# Shaping a nanobody against a bacterial putative restriction endonuclease

The target is a bacterial putative restriction endonuclease domain-containing protein.

Target sequence: MNAPLPPTARMTVQEFLDWSARQPETERYELVDGRVVAMTRDSVKHNRAKSAVYRALYDAIQSAPVPCEVFIDGVGVRVGERTVRIPDVVVHCGAEPDPDALLIDTPVIVVEVVSPSSEREDRETKLVDYFALPSVAHYLIVAGTQGAVVHHRRTGEATIDTRILRDGEIVLDPPGLTVSVEALLGPAAAPGAKEIN

Starting nanobody (VHH) sequence: DVQLVESGGGLVQAGGSLRLSCAASGFTVGDSTMYWGRQAPGKGREWVSGIWPGGGGTAYASSVKGRFTISRDNAKNTLYLQMNNLKPEDTALYYCAKRFLSGGKFFGYWGQGTQVTVSS

Modelled complex:
Amino acid sequence: MNAPLPPTARMTVQEFLDWSARQPETERYELVDGRVVAMTRDSVKHNRAKSAVYRALYDAIQSAPVPCEVFIDGVGVRVGERTVRIPDVVVHCGAEPDPDALLIDTPVIVVEVVSPSSEREDRETKLVDYFALPSVAHYLIVAGTQGAVVHHRRTGEATIDTRILRDGEIVLDPPGLTVSVEALLGPAAAPGAKEIN
Amino acid sequence: DVQLVESGGGLVQAGGSLRLSCAASGFTVGDSTMYWGRQAPGKGREWVSGIWPGGGGTAYASSVKGRFTISRDNAKNTLYLQMNNLKPEDTALYYCAKRFLSGGKFFGYWGQGTQVTVSS
Repeated sequence: MNAPLPPTARMTVQEFLDWSARQPETERYELVDGRVVAMTRDSVKHNRAKSAVYRALYDAIQSAPVPCEVFIDGVGVRVGERTVRIPDVVVHCGAEPDPDALLIDTPVIVVEVVSPSSEREDRETKLVDYFALPSVAHYLIVAGTQGAVVHHRRTGEATIDTRILRDGEIVLDPPGLTVSVEALLGPAAAPGAKEIN
Repeated sequence: DVQLVESGGGLVQAGGSLRLSCAASGFTVGDSTMYWGRQAPGKGREWVSGIWPGGGGTAYASSVKGRFTISRDNAKNTLYLQMNNLKPEDTALYYCAKRFLSGGKFFGYWGQGTQVTVSS
């Protein structure tokens, strides 16, 4: 915890973006209900899992006629008046983002890779946050240790369908992608699956 | 059978407006991801705008954002594209499209298109 302001001080999103730009580049932060929250560092296992998700979505986008781009770590999503999240992987669709932008304005697919420190927040608070954005159609929670992907899919303004998937394909429509559960879990998330004679 | 029939194209002066319609049959527009594309002479197909099912939002290409608005009327099973502040570079054949899943792959249906010509 290394904020120059008291922990009880609240920020607007613009104040947060300005403040975070003045911090050391080695430190990453989110804004949650106006409060600055430091992000934990990645383990090797967590980083490998994020990379597998990124590659799977990148490949799916490249092989489909969809106007989308996938980003890994570091680019924020404004999910409320005073909340900015930095998802592990996000798919944006529509106009090409400004190269200097710090926020994605049209996230369609948001992915969080479970870590011990974030598991409850990924399942509860972030679900509410991400689906507050009308553009978000899919929230994926990748639980590599459990060999599962939790797929939350928007079915209406106030309705979400949830599936727990251990194999097979996930249909991500919008924007019209199919990805395998195995690709999302990747070798980093399922070390036993790589054992070869 | 899925059918998509576009209408509302025509000749318009730069700065003008047009509203395109896409009458759909064989499926429910409100339950599908729908989009508008266009193809200018001598150019490849360009994605213009999309609309998600269930009130899930819209997206626009950079070239039209702020000028074009995609919408739908579920009661009429019709997709719309409101085009404002038209420019000569918007001249193209405009078509609506639906994607569908078959055998694990997405395929596209699209209509014949409606011509939009913007004079300078």

Every structure and every shift in binding described here is predicted rather than measured.

## The CDR2 and CDR3 loops

Should the nanobody with Gly56Glu and Phe106Ile (numbered sequentially along the chain) be considered a gain-of-binding variant?

Result: No, it loses much of its predicted binding. The binder's Phe106 originally rests against target Val171, Asp173, Gly176 and Leu177, while its Gly56 only grazes the target. The new design cannot be placed reliably. Isoleucine may cover that patch less well than a flat ring, though the added charge could also matter.

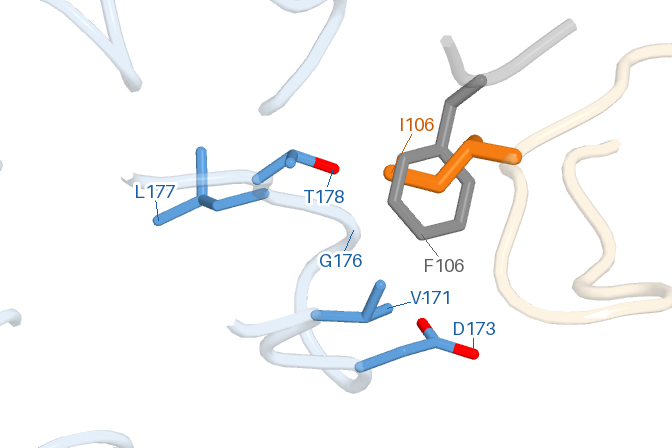
Phe106Ile, with the old side chain gray, the new one orange, and target residues including Val171 and Leu177 blue. Here and below, any dashes link polar atoms that lie close in one sampled model; the description keeps to bonds found in a majority of the models.

In which direction do Trp52Glu and Arg99Leu shift affinity?

Result: Downward; predicted affinity drops sharply. Binder Trp52 lies against target Val108 and Pro174, and binder Arg99 hydrogen-bonds to the backbone of target Pro175 and Gly176. Glutamate lacks the broad nonpolar face and leucine's side chain cannot donate hydrogen bonds, which may be why no dependable pose emerges.

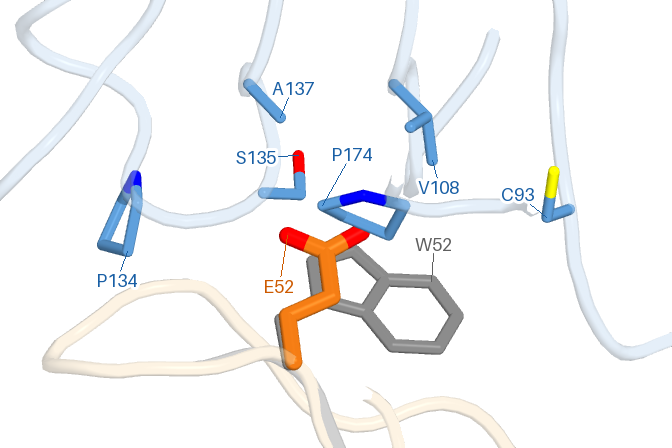
Trp52Glu overlaid on the earlier pose, near target Val108 and Pro174.

What do Trp52Tyr, Gly56Trp, Arg99Leu and Gly104Gln do to affinity?

Result: They greatly lower predicted affinity, and placement becomes uncertain. Tyrosine keeps a ring, but the arginine's hydrogen-bonding group is again removed. Larger residues also replace glycines that skim target Pro134, Ser135 and Arg154 (binder position 56) and target Thr178 (position 104).

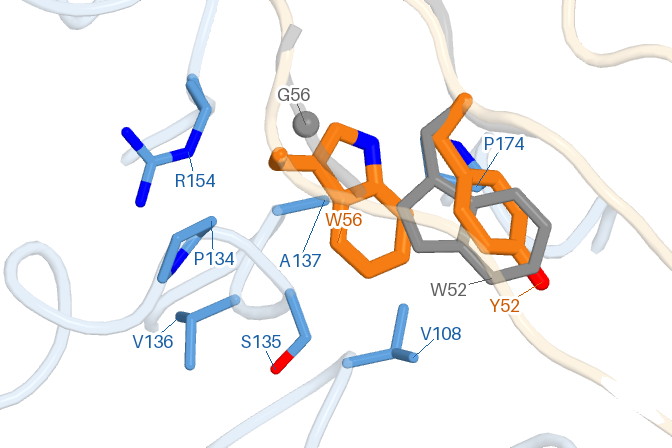
Gly56Trp and Trp52Tyr overlaid on the earlier pose, near target Val108, Pro134 and Pro174.

How do Pro53Ser, Gly57Ile, Leu101Thr and Phe106Tyr affect affinity?

Result: Computed affinity decreases steeply, with no convincing pose. In the starting binder, Pro53 meets target Pro174, and Leu101 and Phe106 both meet target Val171. All three become more polar, which probably suits these nonpolar partners poorly.

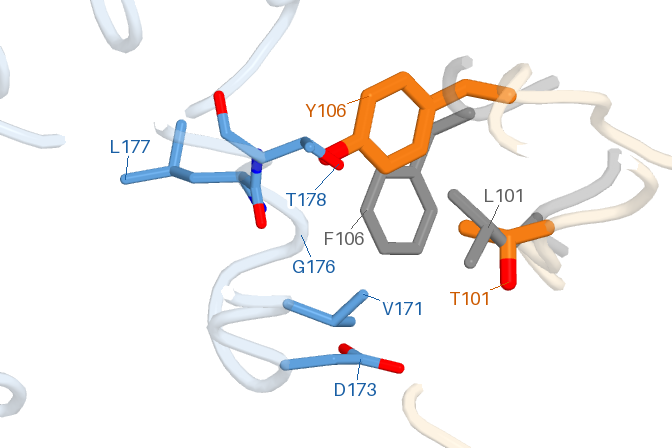
Phe106Tyr and Leu101Thr overlaid on the earlier pose, near target Val171 and Leu177.

Does a design with Arg99Glu and Leu101Tyr gain binding?

Result: No, predicted binding is about the same, although the pose is different. Binder Glu99 forms a salt bridge with target Arg35, while binder Tyr101 contacts target Val32 and Val37 and hydrogen-bonds to Glu121. These contacts may offset the former ones with target Val171, Pro175 and Gly176. The starting nanobody remains the best design so far.

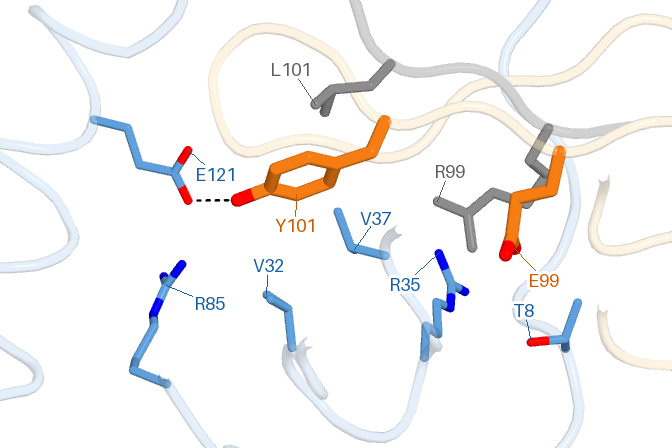
Leu101Tyr and Arg99Glu near target Val32, Arg35, Val37 and Glu121, with the old binder overlaid on this design's pose.

## Around target Pro65 and Pro174

Which way do Gly57Leu, Leu101Arg and Gly108Leu move affinity?

Result: Upward; predicted affinity rises greatly. Where the glycines offered little contact, binder Leu57 now meets target Pro174 and binder Leu108 meets target Pro65. The pose shifts, and the binder's Tyr35 and Trp52 gain hydrogen bonds to the backbone of target Pro65 and Pro175, respectively. Binder Arg101 only brushes target Val171, so leucines covering nonpolar proline rings are a plausible, though unisolated, source of the gain. All three changes carry forward.

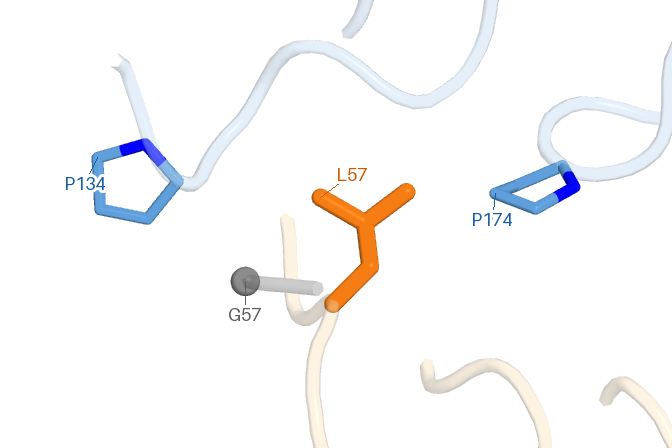
Gly57Leu beside target Pro134 and Pro174.

What happens to affinity when this new design takes on Arg99Leu and Phe106Leu?

Result: It is predicted to fall a long way. In the best design so far, Arg99 forms a salt bridge with target Asp173 and a hydrogen bond to the Pro175 backbone, while binder Phe106 now also reaches target Pro65. Leucines supply neither charge nor ring, which may explain the lack of a reliable pose.

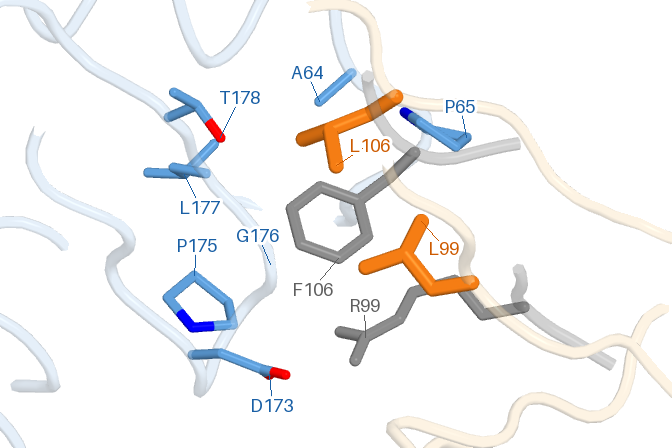
Phe106Leu and Arg99Leu near target Pro65, Asp173 and Pro175.

What is the effect of Tyr35Phe, Arg99Thr, Phe106Ser and Leu108Val?

Result: Modelled affinity decreases sharply, leaving the pose in doubt. Binder position 35 loses the hydroxyl that bonds to the backbone of target Pro65. The other three side chains shrink, probably weakening contact with target Pro65, Val171 and Asp173.

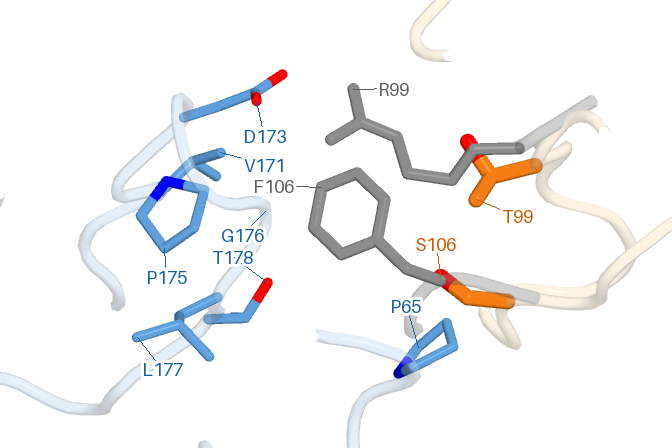
Phe106Ser and Arg99Thr overlaid on the earlier pose, near target Pro65, Val171 and Asp173.

Do Gly30Ser, Pro53Lys, Ser102Asp and Lys105Thr make a gain-of-binding variant?

Result: Yes, it gains predicted binding. None of these positions holds a steady contact with the target before or after, although binder Arg101 now settles against target Val171. An effect on loop shape is possible, but the contacts do not establish a cause. All four changes are kept.

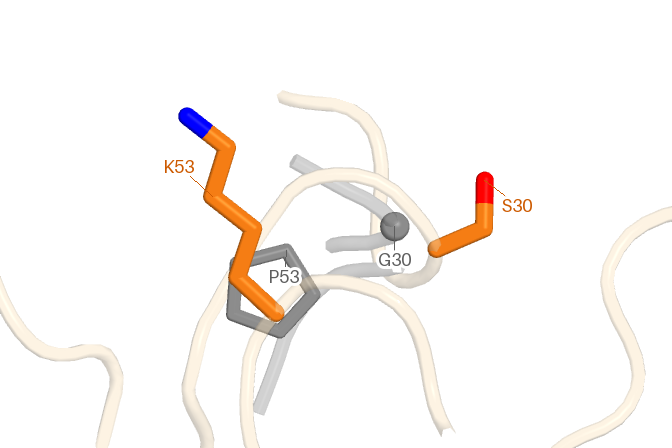
Gly30Ser and Pro53Lys, with no target residue near enough to draw.

In which direction do Leu57Phe, Thr58Ile and Leu108Asp shift affinity?

Result: Downward; a large drop is predicted, with no trustworthy pose. The binder's two leucines cover target Pro174 and Pro65, whereas its Thr58 has no steady partner. Charged aspartate is probably a poor match for a proline ring, and phenylalanine may fit less neatly than leucine.

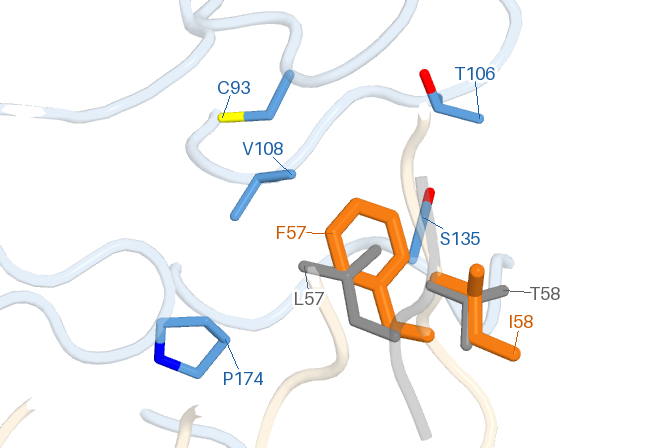
Leu57Phe and Thr58Ile near target Val108 and Pro174.

What do Val29Ile, Arg99Gly, Arg101Leu and Leu108Asp do to affinity?

Result: They lower computed affinity severely, and the binder cannot be placed with confidence. Glycine cannot keep the salt bridge to target Asp173, and aspartate again replaces the leucine on target Pro65. These seem likelier causes than the changes at binder Val29, which lacks steady contact, or Arg101, which lies against target Val171.

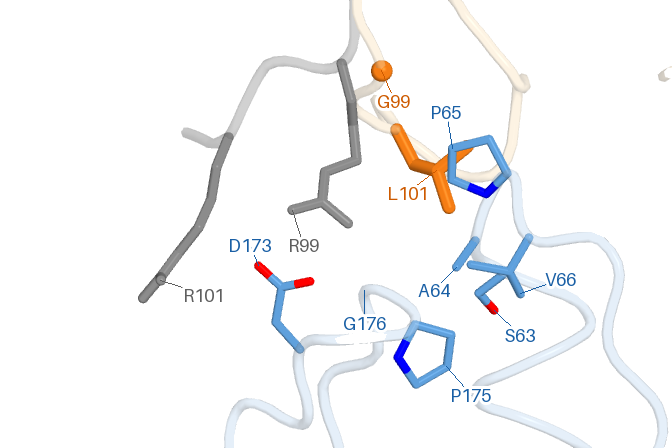
Arg101Leu and Arg99Gly overlaid on the earlier pose, near target Pro65, Asp173 and Pro175.

## The target's 169–178 stretch and its neighbours

How do Arg101His, Gly104Arg, Phe106Trp and Phe107Met affect affinity?

Result: Predicted affinity decreases greatly. Beforehand, binder Arg101 and Phe106 share target Val171, binder Gly104 makes a backbone hydrogen bond to target Thr178, and binder Phe107 grazes target Pro65. Extra bulk at positions 104 and 106 might crowd this area, but the new pose is too uncertain to tell.

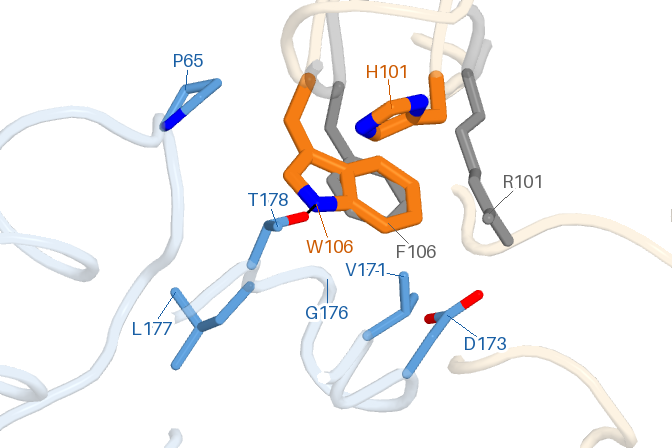
Phe106Trp and Arg101His near target Pro65, Val171 and Leu177.

Should Leu57Met, Thr105Lys and Leu108Gly count as a gain in binding?

Result: No, the predicted loss is large, and no clear pose remains. Glycine removes the side chain covering target Pro65, a likely contributor. Flexible methionine may also sit less firmly on target Pro174, while binder Thr105 has no steady contact to lose.

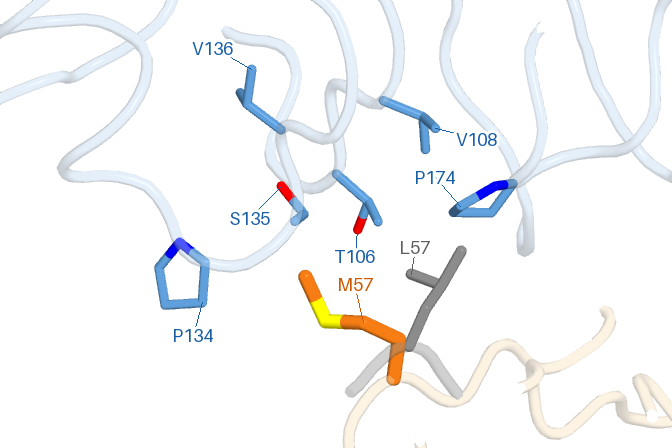
Leu57Met overlaid on the earlier pose, near target Val108 and Pro174.

Which way do Thr58Ile and Gly104Tyr move affinity?

Result: Upward; affinity is predicted to rise. Binder Tyr104 keeps glycine's backbone hydrogen bond to target Thr178 and adds a ring lying against target Glu169, Val171 and Thr178. That added surface is the likelier explanation, since binder position 58 still makes no steady contact. Both changes carry forward.

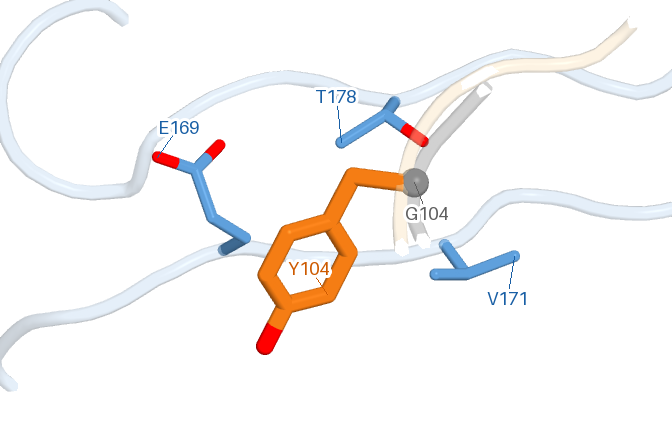
Gly104Tyr beside target Glu169, Val171 and Thr178.

What do Tyr104Met and Phe107Tyr do to affinity?

Result: Nothing meaningful; predicted affinity holds steady. Binder Met104 reaches the same target residues and keeps the backbone bond, suggesting that a ring is not essential here. Binder position 107 only skims target Pro65 either way. Neither change is kept.

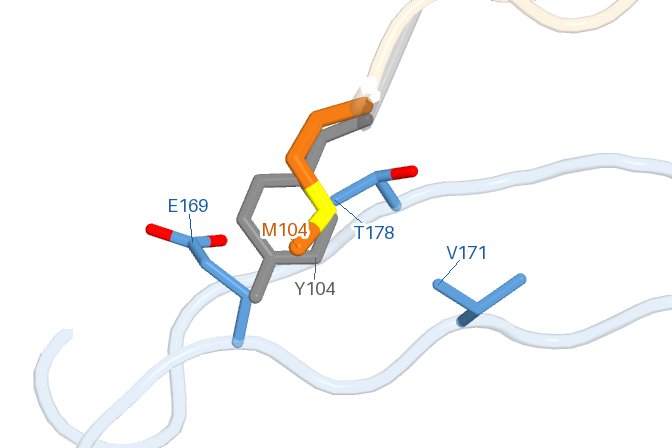
Tyr104Met beside target Glu169, Val171 and Thr178.

What is the effect of Lys53Ser, Arg99Gln, Tyr104Gly and Leu108Asn?

Result: Computed affinity decreases sharply. Binder Gln99 still bonds to the backbone of target Pro175 but loses the salt bridge to Asp173, and binder Gly104 retains only its backbone bond. Target Pro65 still touches binder Asn108, yet loses its hydrogen bond from binder Tyr35 and its contact with Phe106. These losses probably add up, and binder Ser53 offers only a glancing touch on target Asp173 and Pro174.

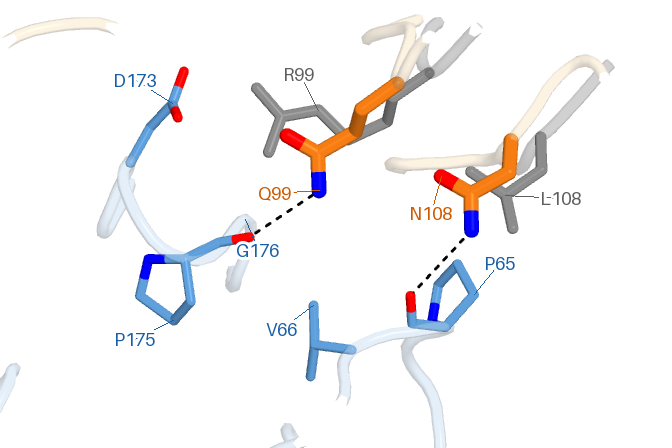
Arg99Gln and Leu108Asn near target Pro65, Asp173 and Pro175.

Does a design with Trp52Arg, Leu57Arg, Phe106Leu and Leu108Phe gain binding?

Result: No, predicted binding falls steeply, without a dependable pose. The binder's Trp52 and Leu57 together cover target Pro67, Val108, Pro174 and Pro175, a nonpolar surface unlikely to welcome two positive charges. Exchanging ring and leucine at binder positions 106 and 108 may also spoil the fit around target Pro65.

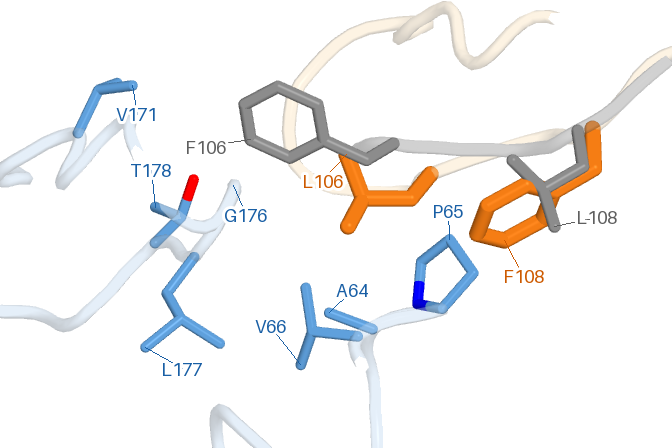
Phe106Leu and Leu108Phe overlaid on the earlier pose, near target Pro65, Val171 and Leu177.

## The whole interface

The best design overall carries Gly30Ser, Pro53Lys, Gly57Leu, Thr58Ile, Leu101Arg, Ser102Asp, Gly104Tyr, Lys105Thr and Gly108Leu. It is predicted to bind far better than the starting nanobody, through a confidently modelled interface.

Final sequence: DVQLVESGGGLVQAGGSLRLSCAASGFTVSDSTMYWGRQAPGKGREWVSGIWKGGGLIAYASSVKGRFTISRDNAKNTLYLQMNNLKPEDTALYYCAKRFRDGYTFFLYWGQGTQVTVSS

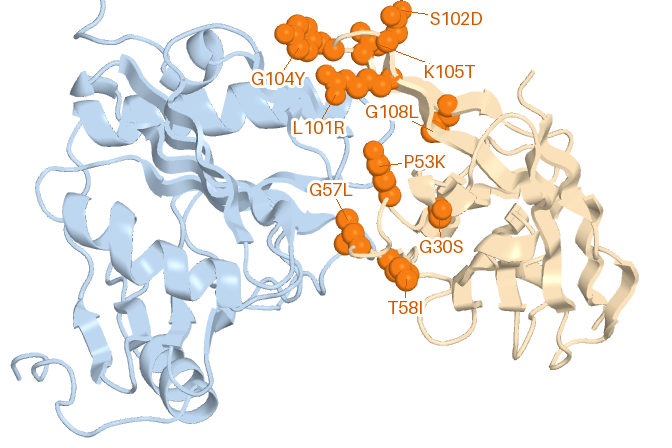
The final complex, with the target pale blue, the binder pale orange and side chains that differ from the start as orange spheres.

Because changes always come in groups, the preferences at single positions are inferences. The predictions favor nonpolar cover for the target's prolines: binder Trp52 and Leu57 around target Pro174, and binder Leu108 and Phe106 on target Pro65, with Phe106 also spanning target Val171 and Leu177. At binder position 104, tyrosine or methionine extends that cover to target Glu169 and Thr178, while binder Arg101 rests on target Val171.

They also favor specific polar anchors: binder Arg99 for target Asp173 and the Pro175 backbone, and the hydroxyl of binder Tyr35 for the target's Pro65 backbone. The binder's framework residues Trp47, Tyr60 and Ser62, never varied, meet target Pro67, Gly94, Ala95 and Glu96.

The designs predicted to fare best avoid charged residues at binder positions 52, 57 and 108, and keep Arg99 and Phe106. Even similar side chains in place of Trp52, Leu57, Phe106 or Leu108 appear only in designs with large predicted losses, so shape seems to matter alongside nonpolar character.